Student: The target is an AP2/ERF domain-containing protein from Gammaproteobacteria: MIGQPHPVPVDLLRRLLRLDVETGNLYWRERPPEMFSGGAHSKKQEAKRWNGRHAGRQAMTAKNSRGYFHGPILGRWYRAHQVVFALSNGRWPDDWLDHINHDRGDNRPKNLREVGSAGNARNISIRSDNTSGHLGVNFKKSDNRWVARICCGGKRIYLGAFDTIEEAIDARKAAEKLHNYHENHGSRAA

The starting nanobody, numbered sequentially rather than by an antibody scheme, is: QVQLVESGGGLVQPGGSLRLSCAASGSSFSFIAMGWYRQAPGKQRELVAHIDPDGDTKYADSVKGRFTISRDNAKNTVYLQMNSLKPEDTAVYYCNELSPFADGGDELREEDYASWGQGTQVTVSS

Tutor: None of these binders has been made or tested; all structures and binding effects are predictions.

Student: If we make S28A, P100V, A102G and G104E, do we lose predicted affinity?

Tutor: Yes, it falls sharply, and no reliable pose emerges. In the starting binder, Ala102 forms backbone hydrogen bonds with target Leu74 and Gly75, and Gly104 with target Pro72. Changing the flexibility of this CDR3 stretch may upset those bonds, though the other edits could also matter.

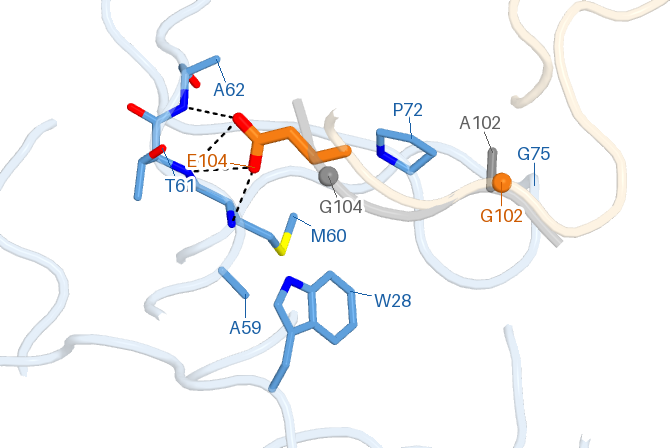
G104E and A102G near target Pro72 and Gly75, with old side chains gray, new ones orange and target residues blue. Each close-up shows one of several predicted models, with close polar atoms joined by dashes; only those that persist from model to model count as bonds in the text.

Student: Is the D103I, G104T, E107D variant predicted to improve on the incumbent?

Tutor: No, it is a step backward. Binder Ile103 still packs against target Trp28 and Trp50 and adds His54, but cannot make the aspartate's salt bridge to Arg31 or its hydrogen bonds. The pose shifts, and the binder loses backbone bonds at 102, 104 and 107, which new contacts apparently do not offset.

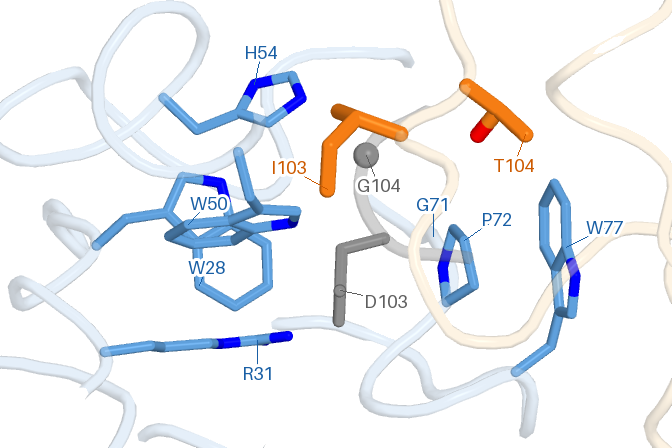
D103I and G104T with target Trp28, Arg31, Trp50 and Pro72.

Student: Do L98M, A102I and D106E weaken the modelled hold on the target?

Tutor: Yes, greatly, leaving no dependable pose. Binder Leu98 normally rests against target Pro72, Gly75 and Trp77. A more flexible methionine might fit less snugly, or a branched isoleucine might crowd the backbone bonds at 102.

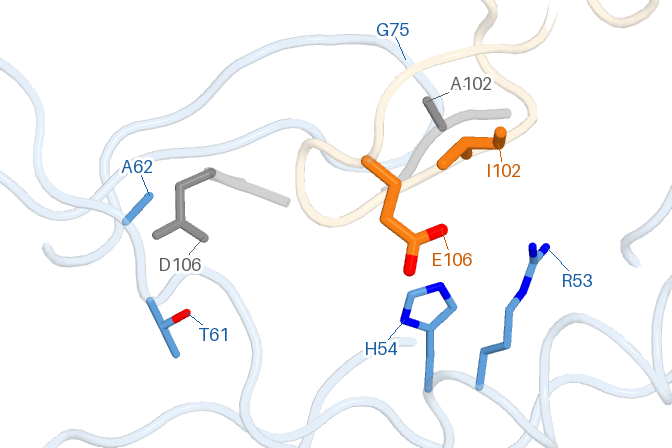
A102I and D106E with target Thr61, Ala62 and Gly75.

Student: Would P100Y, F101Y and D106N be preferred over the incumbent?

Tutor: No, the incumbent is predicted to bind better. The binder's new Tyr100 and Tyr101 find target Leu74 and Phe36, but the pose moves and the backbone bonds to target Pro72, Leu74 and Gly75 disappear. The added aromatic packing seems insufficient compensation.

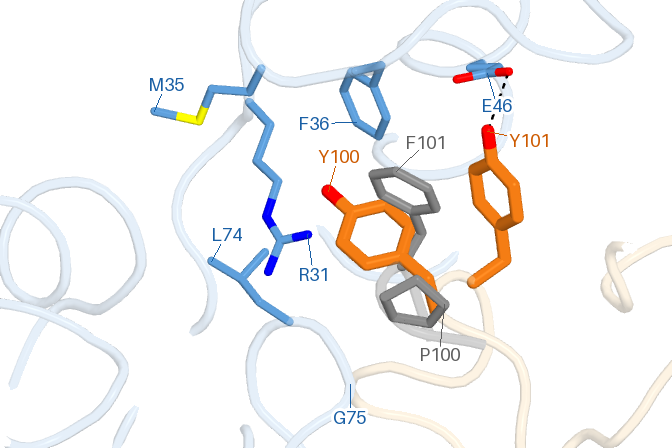
F101Y and P100Y with target Phe36, Leu74 and Gly75.

Student: Say what S30R, F101D and D103A do to the interaction.

Tutor: They tighten it in the prediction, so this becomes the incumbent. Binder Arg30 reaches target Ala171, where serine had no stable contact. Binder Asp101, replacing a phenylalanine that only grazed the target, lies against Phe36 and makes a backbone hydrogen bond to Trp50, despite the like charge of nearby Glu46. Binder Ala103 gives up the Arg31 salt bridge and nestles against target Trp28 and His54.

As the pose shifts, binder Pro100 gains a backbone bond to target Gly75, while those at 102 and 104 go, so they are evidently dispensable. The loop may simply sit better, but no single edit can take the credit.

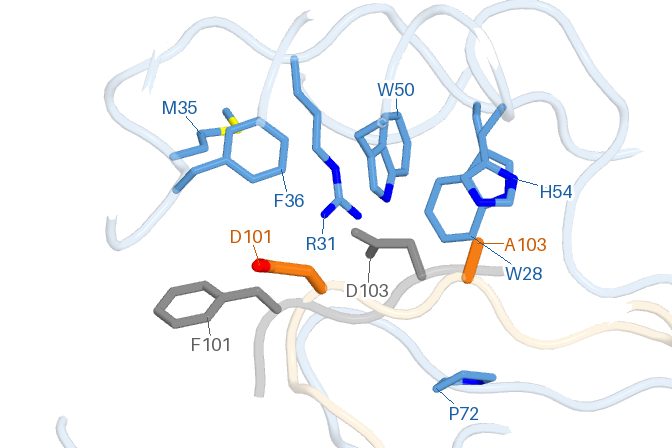
D103A and F101D with target Trp28, Phe36, Trp50 and His54.

Student: Which way does predicted affinity move with D54H, D56L, D101E and A102M?

Tutor: Steeply downward, with no trustworthy pose. In CDR2, binder Asp54 hydrogen-bonds to target Asn64 and His70 and pairs with Arg79, while binder Asp56 bonds to target Ser65. Histidine lacks the negative charge and leucine's side chain cannot hydrogen-bond, so losing this network is a plausible cause.

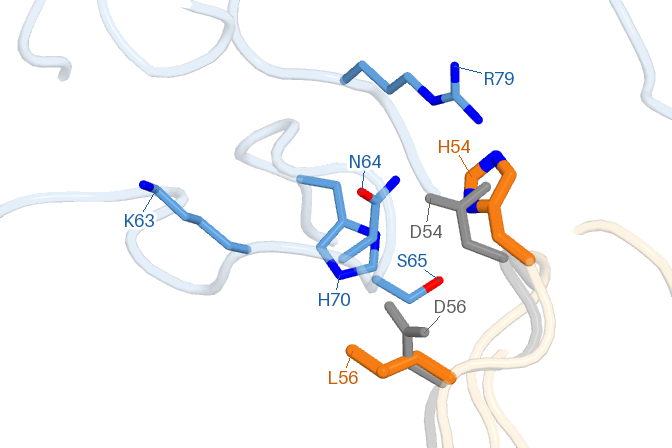
D54H and D56L with target Asn64, Ser65, His70 and Arg79.

Student: Do F31L, A33W, S99Y and A103L cost us predicted affinity?

Tutor: Yes, a great deal, and the binder docks differently. Its Leu31 lacks the backbone bond phenylalanine made with target Trp77, and its Leu103 leaves target Trp28 and His54 for Trp77. Binder Trp33 spreads over target Trp77, Tyr78 and Arg79. The added bulk probably does not fit the earlier arrangement.

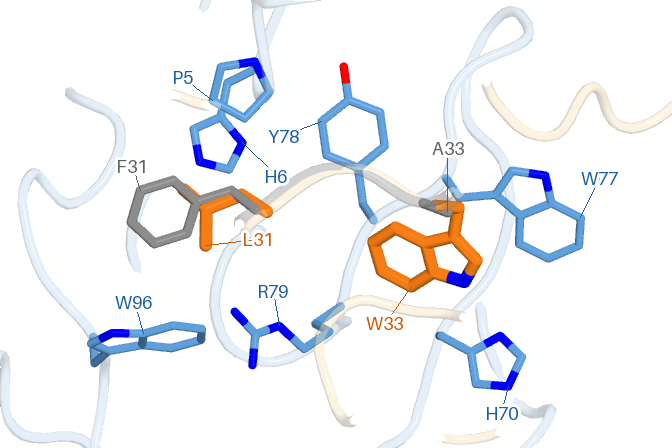
F31L and A33W with target Pro5, Trp77, Tyr78 and Arg79.

Student: Are S28I, F31L, I32T and G104T predicted to be an improvement?

Tutor: Yes, and they join the incumbent. Binder Ile28 packs against target Arg76, where serine had no lasting contact; an arginine's hydrocarbon stem suits a hydrophobic partner. Binder Leu31 keeps the Arg76 contact and Trp77 backbone bond and adds target Pro5. The two threonines only brush the target, but binder Ala103 gains a backbone bond to target Trp28 and packing on Trp50, and binder Asp106 meets target Ala62. F31L and G104T both appeared in losing variants, so their companions matter.

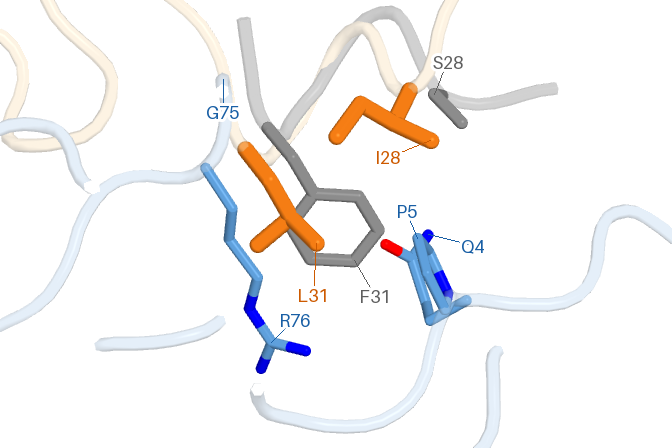
F31L and S28I with target Pro5, Gly75 and Arg76.

Student: Do P53Y, A103P and D106S reduce the computed hold?

Tutor: Yes, severely; no convincing pose remains. Proline has no backbone NH and restricts the loop, which could disrupt binder Ala103's bond to target Trp28. Tyrosine may also be too large where binder Pro53 meets target Trp77.

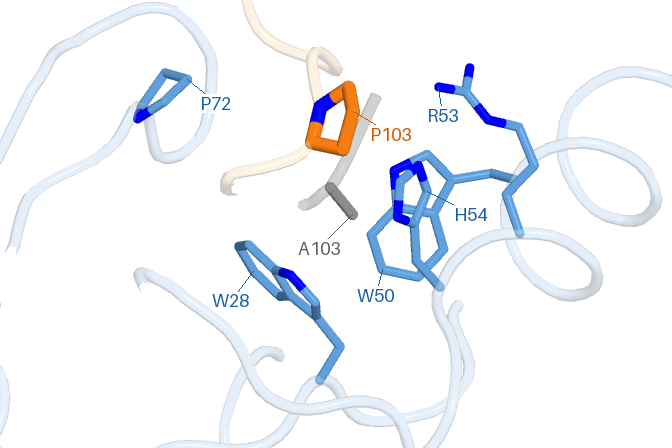
A103P with target Trp28, Trp50 and His54.

Student: Would D52V, A103S, D106T and R109I engage the target better?

Tutor: No, the incumbent is expected to bind far better, and the variant finds no settled pose. Binder Asp52 lies against target Trp77, and binder Ala103 among target aromatics that may disfavor a hydroxyl. Removing binder Arg109 eliminates a like charge beside target Arg53, but does not rescue this combination.

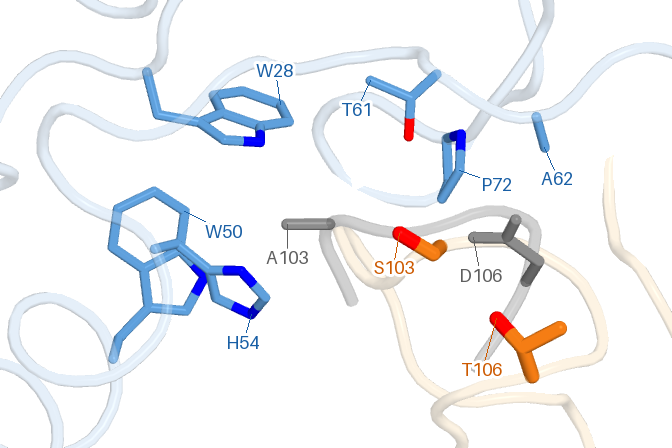
A103S and D106T with target Trp28, Trp50, His54 and Ala62.

Student: What do A33S, D52L, D54S and R109K do to the interaction?

Tutor: They loosen it drastically in the model, with no credible pose. Binder Ala33 and Asp52 both contact target Trp77, and serine at 54 cannot keep the salt bridge to target Arg79. Either disturbance could contribute.

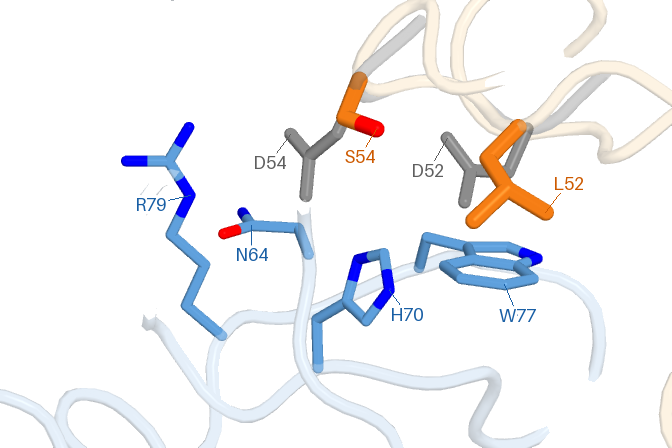
D54S and D52L with target Asn64, His70, Trp77 and Arg79.

Student: Where does predicted affinity go with T32D, D56N and E111D?

Tutor: Far downward, without a reliable pose. Asparagine may alter binder Asp56's bonds to target Ser65, and shortening binder Glu111 may strain its salt bridge to target Arg53. T32D also puts a charge near target Trp77. The contacts cannot distinguish these possibilities.

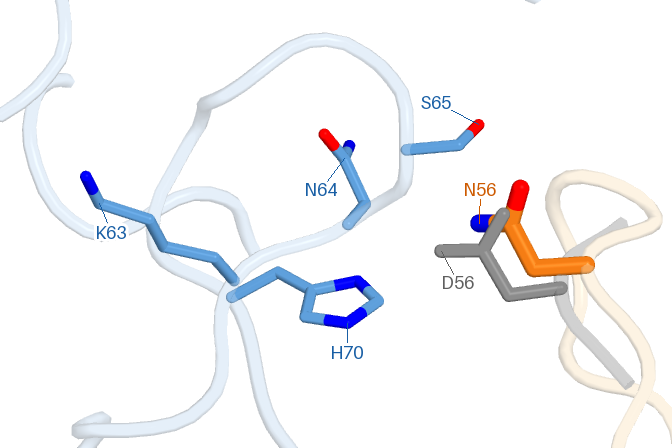
D56N with target Asn64, Ser65 and His70.

Student: If we make S99V, A103S and G105P, does modelled affinity drop?

Tutor: Yes, heavily, and the pose becomes uncertain. Binder Ser99 and Gly105 scarcely contact the target, so their replacements may act through loop shape, since proline forbids many conformations open to glycine. Serine at 103 again accompanies a loss, but is never tried alone.

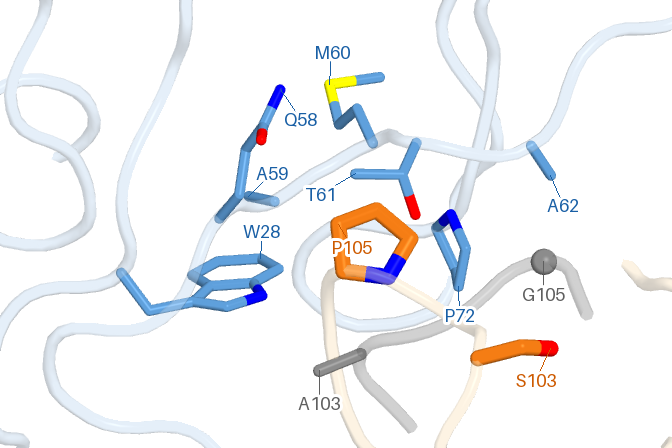
A103S and G105P with target Trp28, Ala62 and Pro72.

Student: Is T32S, D52R, D101N predicted to beat the incumbent?

Tutor: No, it is a long step backward, with no clear pose. Asparagine at 101 removes a like charge near target Glu46, yet any benefit is hidden. Arginine at 52 puts a long, positive side chain beside target Trp77, perhaps clashing or repelling target Arg79.

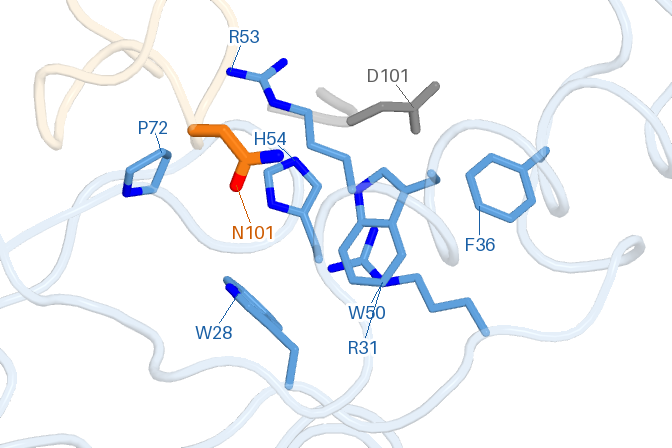
D101N with target Phe36, Trp50 and Arg53.

Student: Do I28S, L31F and A103E weaken the predicted hold?

Tutor: Yes, substantially. Binder Ser28 loses target Arg76, while binder Phe31 keeps leucine's contacts. Binder Glu103 restores a salt bridge to target Arg31, but loses the Trp28 backbone bond and His54 contact. The pose shifts and binder Asp101 leaves target Phe36. The salt bridge apparently cannot repay these losses.

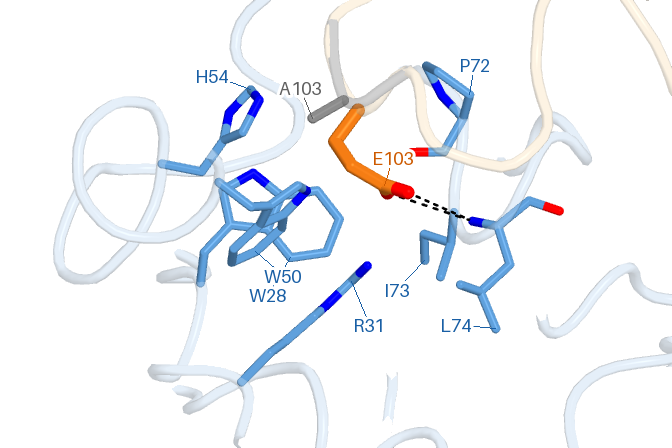
A103E with target Trp28, Arg31, Trp50 and His54.

Student: Which design comes out best overall?

Tutor: The one carrying S28I, S30R, F31L, I32T, F101D, D103A and G104T. It is predicted to bind far better than the start, with moderate confidence in its interface. Its sequence is: QVQLVESGGGLVQPGGSLRLSCAASGSIFRLTAMGWYRQAPGKQRELVAHIDPDGDTKYADSVKGRFTISRDNAKNTVYLQMNSLKPEDTAVYYCNELSPDAATGDELREEDYASWGQGTQVTVSS

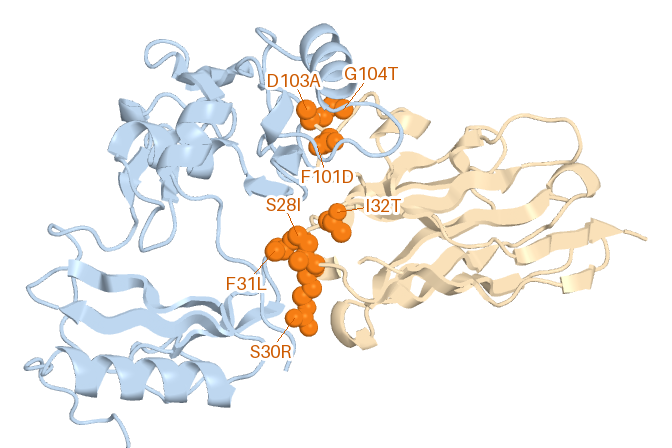
The final complex, target pale blue and binder pale orange, with side chains that differ from the start as orange spheres.

Student: What does this target want from a binder?

Tutor: Every trial combines edits, so individual preferences are inferences. The predictions favor hydrophobic side chains at binder 28 and 31 against target Arg76, and retaining binder Ala33, Asp52, Pro53 and Leu98 around target Trp77. They favor aspartates at binder 54 and 56 for target Asn64, Ser65, His70 and Arg79, and acidic residues at 111 and 112 for target Arg53.

In CDR3, they favor a small alanine at 103 against target Trp28, Trp50 and His54, with binder Pro100 and Asp101 making backbone bonds to target Gly75 and Trp50. They argue against added bulk around target Trp77, removing the CDR2 acids, new prolines in CDR3, and pursuing target Arg31 at the expense of the loop's fit.